The target was UPF0248 protein PH1212.1: MRKGTVKEVLAKIKYDPRENENDYYLIIEHRGDYGNVKKIPVNLIELGHGYFFVGETQIPYHRILKVVRKDGRVIWESRKIRK

The starting binder was a 121-residue nanobody: QLQLVESGGGLVQPGGSLRLSCAASGFTFSSAVMAWVRQPHGKGLEYIATIFGYLKSTWYSDSVKGRFTISRDNAKNTLYLQMNSLKPEDTAMYYCARLVLSPDMELELYKGQGTQVTVSS

Predicted starting complex, target first:
Amino acid sequence: MRKGTVKEVLAKIKYDPRENENDYYLIIEHRGDYGNVKKIPVNLIELGHGYFFVGETQIPYHRILKVVRKDGRVIWESRKIRK
Amino acid sequence: QLQLVESGGGLVQPGGSLRLSCAASGFTFSSAVMAWVRQPHGKGLEYIATIFGYLKSTWYSDSVKGRFTISRDNAKNTLYLQMNSLKPEDTAMYYCARLVLSPDMELELYKGQGTQVTVSS
Repeated sequence: MRKGTVKEVLAKIKYDPRENENDYYLIIEHRGDYGNVKKIPVNLIELGHGYFFVGETQIPYHRILKVVRKDGRVIWESRKIRK
Repeated sequence: QLQLVESGGGLVQPGGSLRLSCAASGFTFSSAVMAWVRQPHGKGLEYIATIFGYLKSTWYSDSVKGRFTISRDNAKNTLYLQMNSLKPEDTAMYYCARLVLSPDMELELYKGQGTQVTVSS
């Protein structure tokens, strides 16, 4: 299965009946500072066209560094961070 | 200032139904992400249902999916929770809540005073 963009990964998590969105969270970049990241549960976001929403706040998809399962498995990772 | 006032709680037998309401003021309700959270006695808060502000999509926890329905009436600034097939495990204080992301990217939950739901035979 080809890996897609983070938006495609999130759409699968939220809309594929074989997935449970309650099992995933995002790691997102905050202010661009090294090591300054925040965790947001996927069940608390809404997907938009060029942005996703947390509450009323629009966040560009490129701010997402990782999509992670509750068991710790990283299922998508941005290329701008080194492992 | 933000105010959320819940109503509609009470004592109900297992299998029964109850409809909660929440009157909201002090913020733009129509674009807000609104939720119902509950707290069983002596336990932490549980998010049970969310209705998002942009597409009006909904989310439910596995514990209530298929039995509870969240809805909103933006003209009346009112949030609702229809609860069907109630179980003793649903006994809790139920809070209407607004989900906000702080400037520091912290998820903040603003909740009202709550309304008690007790499911007992």

The site centered on a target loop running from N43 to G48. Nearby lay a polar loop around E21 and N22, a turn at G55 and E56, and strands carrying K38 and the hydrophobic I28, I40, V54 and I59. Numbering is sequential along each chain, rather than following an antibody scheme. All structures and binding outcomes here were computed, not measured.

Each variant was compared with its parent, the best design up to that point.

## M to Q at position 105

Compared with the parent, the binder carrying M to Q at position 105 showed a large loss of predicted affinity. Methionine had rested against the target's I28, H30, K38 and I59, while the variant could not be placed reliably. Glutamine has similar reach, but its polar amide probably suited this largely hydrophobic patch poorly.

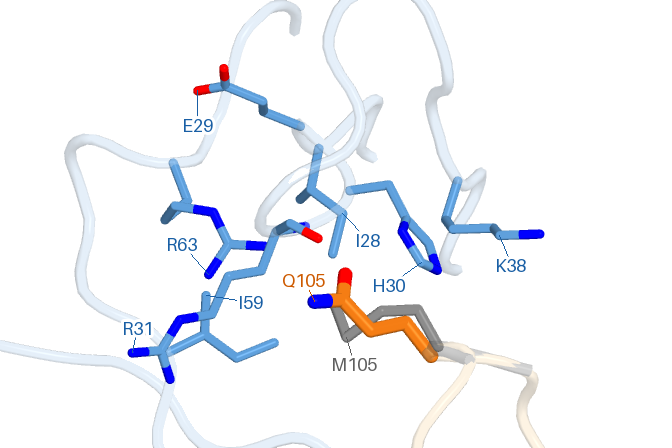
M to Q at position 105, with the old side chain gray, the new one orange, and target residues including I28, H30, K38 and I59 blue. Dashes in these pictures mark polar contacts in a single prediction; the discussion ignores those that don't recur across predictions.

## S to R at position 57

For S to R at position 57, the computed verdict was strongly unfavorable. Serine had hydrogen-bonded to the target's E46, and arginine gave no dependable bound structure. Arginine can pair with glutamate, but its length may have been too much for this spot.

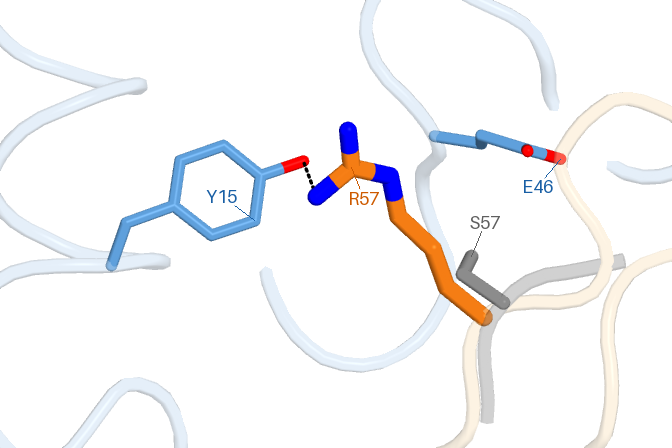
S to R at position 57, with target Y15 and E46.

## V to H at position 33

V to H at position 33 was predicted to make a looser binder. Valine had sat against the target's G55, whereas histidine left the binding arrangement uncertain. Glycine lets a partner approach its backbone closely, perhaps too closely here for a ring.

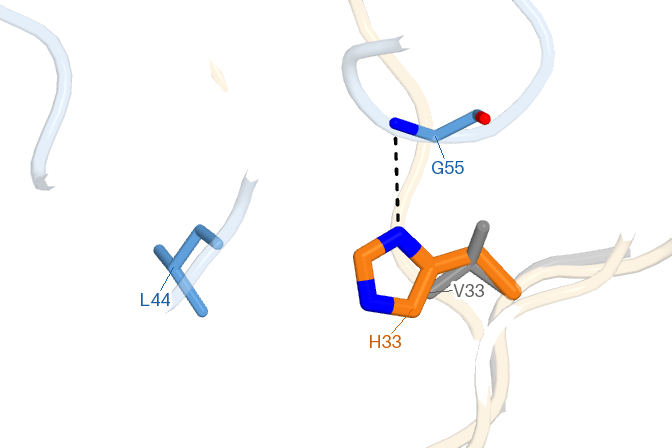
V to H at position 33, with target L44 and G55.

## S to H at position 31

When the binder took on S to H at position 31, the modelled result was a loss of binding. Serine had only grazed the target's E56, and the variant yielded no trustworthy complex. The contacts did not explain the loss.

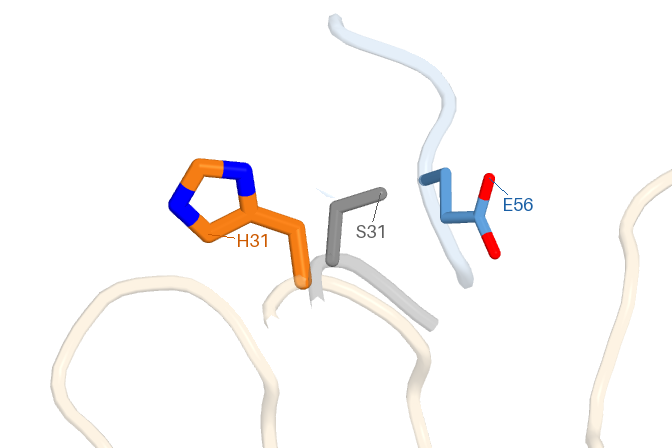
S to H at position 31, with target E56.

## V to N at position 33

With V to N at position 33, the target was expected to find the binder a far looser partner. Valine's contact with target G55 gave way to an uncertain fit. Asparagine is smaller than histidine yet fared worse, so the cost of burying an amide may have mattered alongside size.

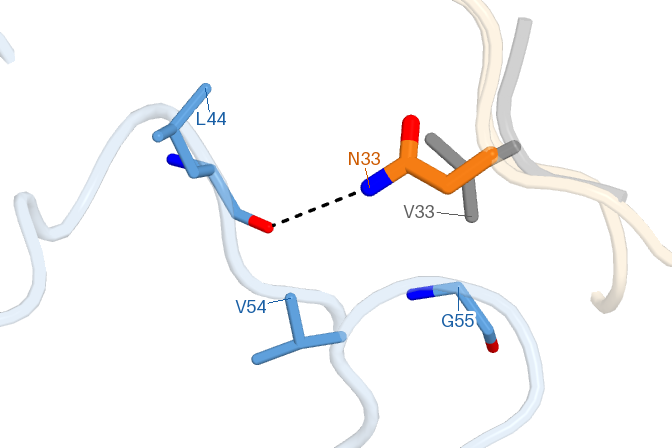
V to N at position 33, with target L44, V54 and G55.

## W to Y at position 59

W to Y at position 59 came out as a loss for predicted binding. Tryptophan had covered the target's E21, N22 and N43 and hydrogen-bonded to N22. Tyrosine may have held its polar group in the wrong place, though there was no reliable structure to check.

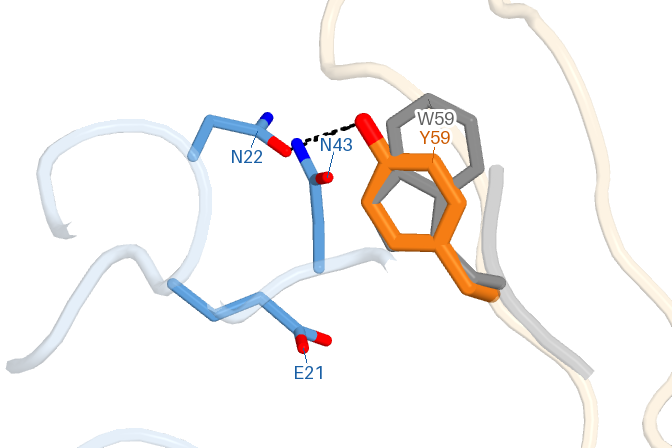
W to Y at position 59, with target E21, N22 and N43.

## F to L at position 52

Against the parent, F to L at position 52 showed essentially no change in predicted affinity. Leucine kept phenylalanine's contacts with target L44 and E46 but lost I45. Among other shifts, binder S57 lost its hydrogen bond to target E46 while binder S31 gained one to target E56. These changes may have balanced out, and phenylalanine stayed.

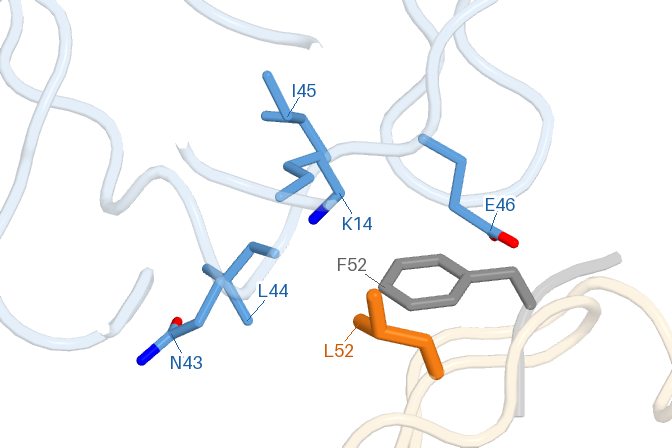
F to L at position 52, with target L44, I45 and E46.

## S to R at position 31

For S to R at position 31, the computed verdict was neutral. Arginine, like serine, merely brushed the target's E56, so the opposite charges formed no salt bridge. Serine remained, but tolerance of arginine suggested that bulk alone had not been histidine's problem here.

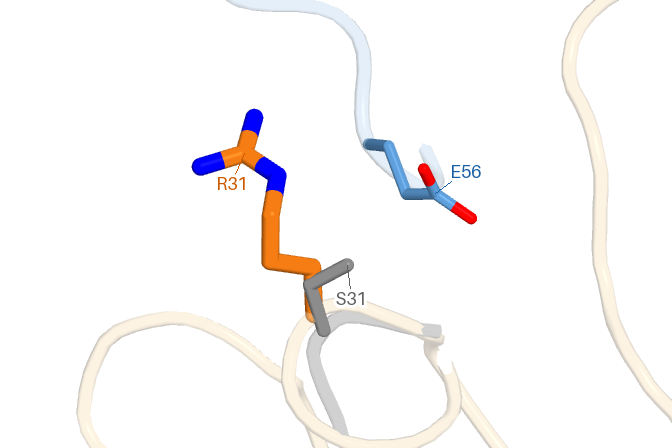
S to R at position 31, with target E56.

## S to Y at position 57

S to Y at position 57 was predicted to make a much looser binder. Where serine had hydrogen-bonded to target E46, tyrosine produced no convincing fit. Its chemistry differs greatly from arginine's, making their shared bulk the likelier cause of both losses.

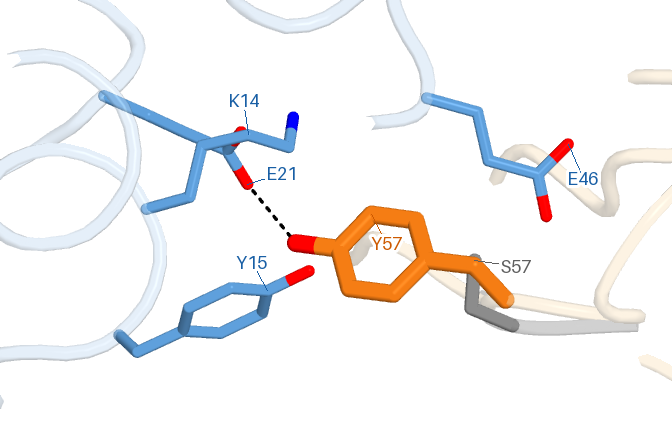
S to Y at position 57, with target K14, Y15, E21 and E46.

## V to S at position 33

When the binder took on V to S at position 33, modelled binding improved, and this variant became the parent. Serine preserved the contact with target G55 and added a hydrogen bond to its backbone. Binder S57 also gained a backbone hydrogen bond to target E46, and binder L107 reached target P41. A compact hydroxyl seemed to fit where the larger polar groups of histidine and asparagine had not.

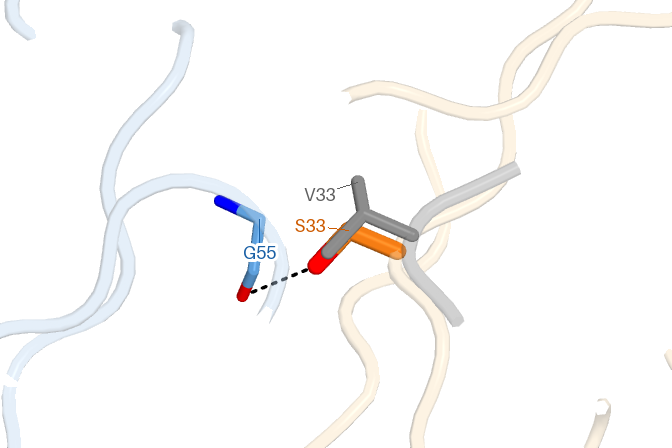
V to S at position 33, with target G55.

## L to I at position 107

With L to I at position 107, the target was expected to find the binder a tighter partner, and the substitution was carried forward. Leucine had touched target I40, P41 and V54, while isoleucine met I40 and L44. Binder L99 gained contact with target G55, and binder M105 lost target I28. Branching nearer the backbone may have matched this hydrophobic surface better.

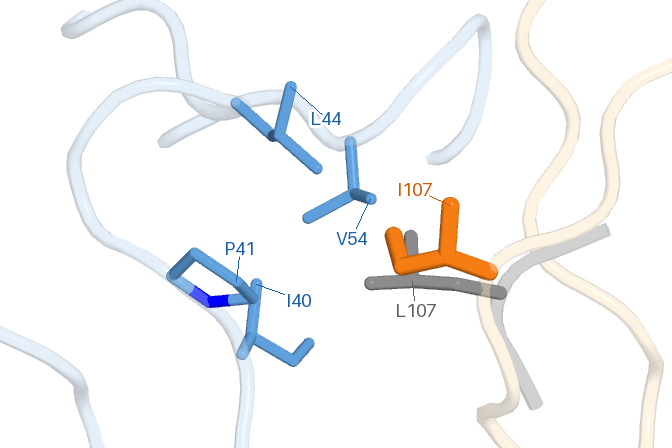
L to I at position 107, with target I40, P41, L44 and V54.

## G to E at position 53

G to E at position 53 amounted to a large loss for predicted binding. Neither residue made much contact with target E46. However, binder S33 lost both its packing and its hydrogen bond with target G55, and binder K56 lost a backbone hydrogen bond to E46. Replacing a flexible glycine, or bringing two acids together, may have disturbed the binder's loop.

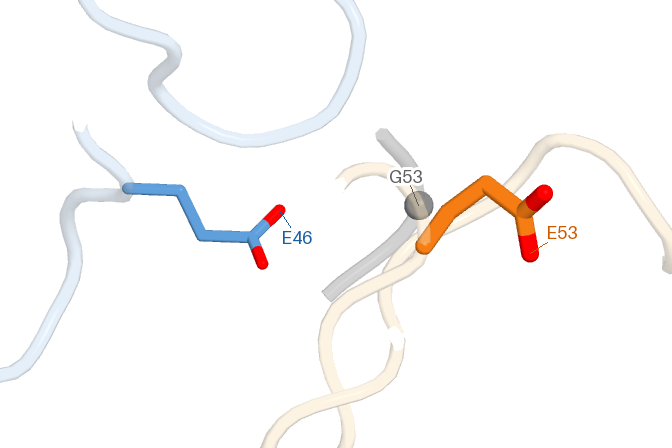
G to E at position 53, with target E46.

## D to N at position 104

Relative to the parent, D to N at position 104 left predicted affinity about the same. Both residues only skimmed the target's H30 and K38, suggesting that the negative charge contributed little. Aspartate was retained.

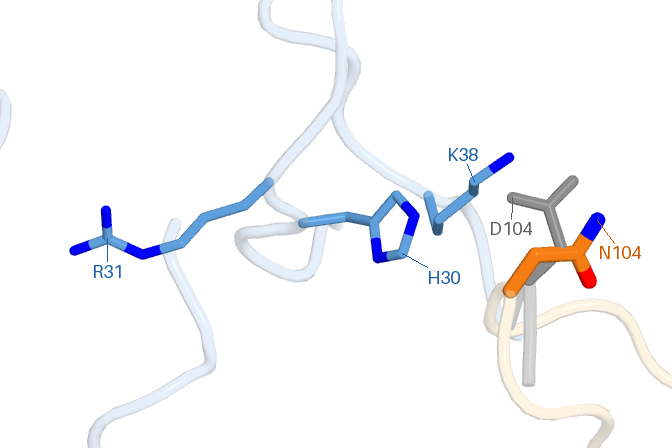
D to N at position 104, with target H30, R31 and K38.

## W to N at position 59

For W to N at position 59, the computed verdict was favorable, and the variant became the parent. Asparagine gave up tryptophan's packing against target N22 but kept that hydrogen bond, added one to E21, and still touched E21 and N43. The backbone of binder Y60 also bonded to N22, and binder M105 regained target I28. A short polar side chain apparently let the surfaces settle together, even though binder D62 now lay near the similarly charged target D23.

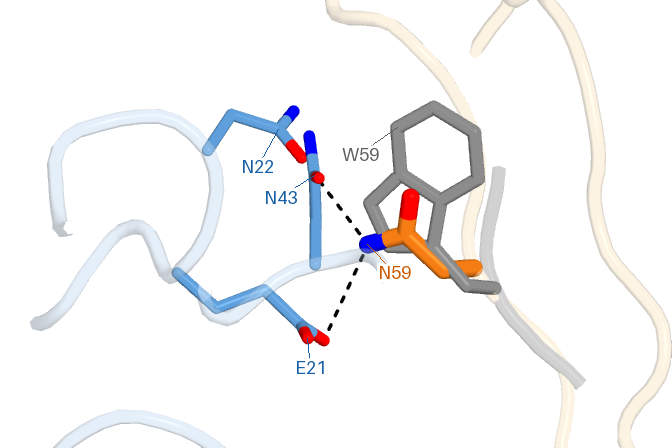
W to N at position 59, with target E21, N22 and N43.

## D to N at position 104, alongside N59

In this parent, D to N at position 104 was predicted to make the binder neither tighter nor looser. Both residues hydrogen-bonded to target K38 through their backbone, which requires no particular side chain. Binder S33 lost its hydrogen bond to target G55 and binder M105 lost target I28, without evident cost. Aspartate again stayed.

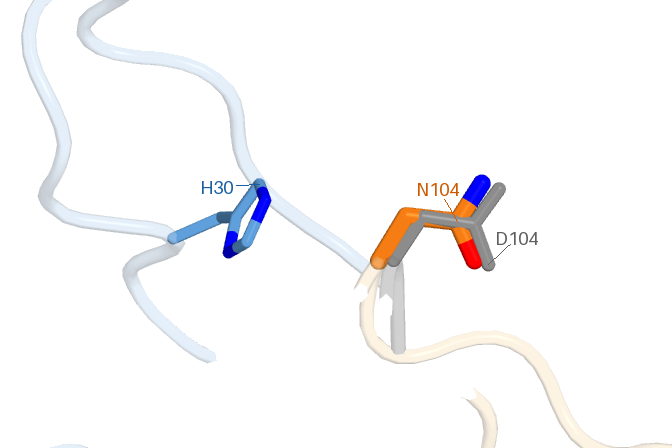
D to N at position 104, with target H30.

## Y to M at position 54

When the binder took on Y to M at position 54, modelled binding weakened. Methionine retained tyrosine's backbone hydrogen bond to target E46 and its packing against E46 and F53. Elsewhere, binder S33 came away from target G55 and binder K56 lost its backbone bond to E46, although binder S31 gained a hydrogen bond to target E56. The aromatic ring may have helped position its neighbors.

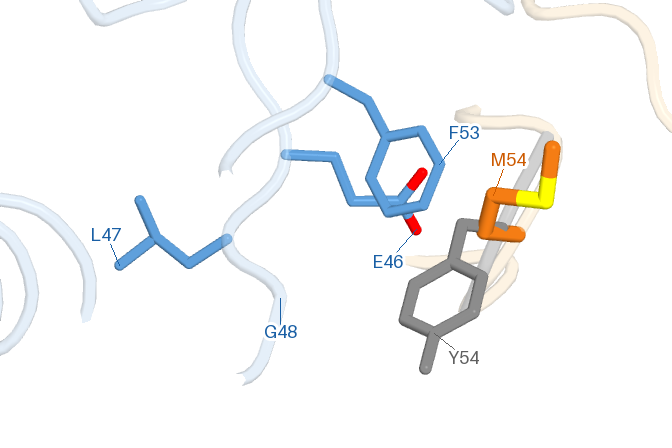
Y to M at position 54, with target E46, L47, G48 and F53.

## N to T at position 59

With N to T at position 59, the target was expected to find the binder an essentially unchanged partner. Threonine still touched target E21 but traded asparagine's hydrogen bonds to E21 and N22 for one to the backbone of N43. Either small polar residue seemed to serve, and asparagine was kept.

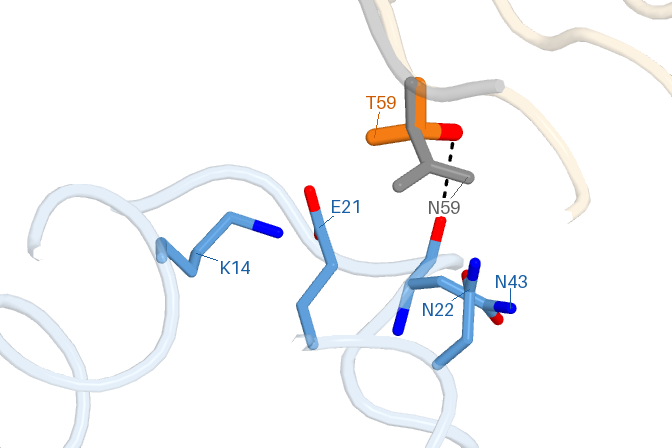
N to T at position 59, with target E21, N22 and N43.

## What this target wants

The best design combined V to S at position 33, L to I at position 107 and W to N at position 59, and was predicted to bind far better than the start.

Its sequence was: QLQLVESGGGLVQPGGSLRLSCAASGFTFSSASMAWVRQPHGKGLEYIATIFGYLKSTNYSDSVKGRFTISRDNAKNTLYLQMNSLKPEDTAMYYCARLVLSPDMEIELYKGQGTQVTVSS

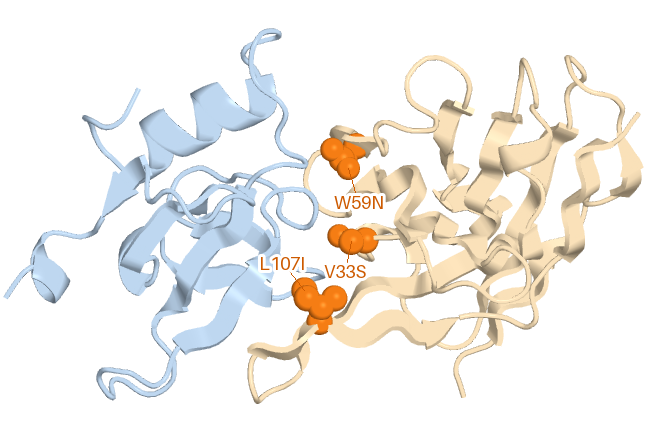
The final complex, with the target pale blue, the binder pale orange, and side chains that differ from the start as orange spheres.

The predictions favored a close fit around target E46, held by backbone hydrogen bonds from binder positions 54 to 57. Glycine at 53, tyrosine at 54 and a small serine at 57 suited that fit, while position 52 accepted either phenylalanine or leucine. Small hydrogen-bonding side chains also did best in two other places: serine at 33 against target G55, and asparagine or threonine at 59 beside target E21, N22 and N43.

On the target's hydrophobic surface, the predictions favored methionine at binder position 105 and isoleucine at 107. In the final model, binder Y47, L99 and L101 added further packing, while binder R98 and E106 formed salt bridges with target E56 and K38, respectively, though none of these five was varied.

The predictions argued most strongly against bulk at binder position 57, glutamate at 53, glutamine at 105 and asparagine at 33. They also disfavored histidine at 31 or 33, tyrosine at 59 and methionine at 54. Placing arginine near a target acid brought no predicted gain at either position tried, suggesting that opposite charges need a suitable geometry before they can help.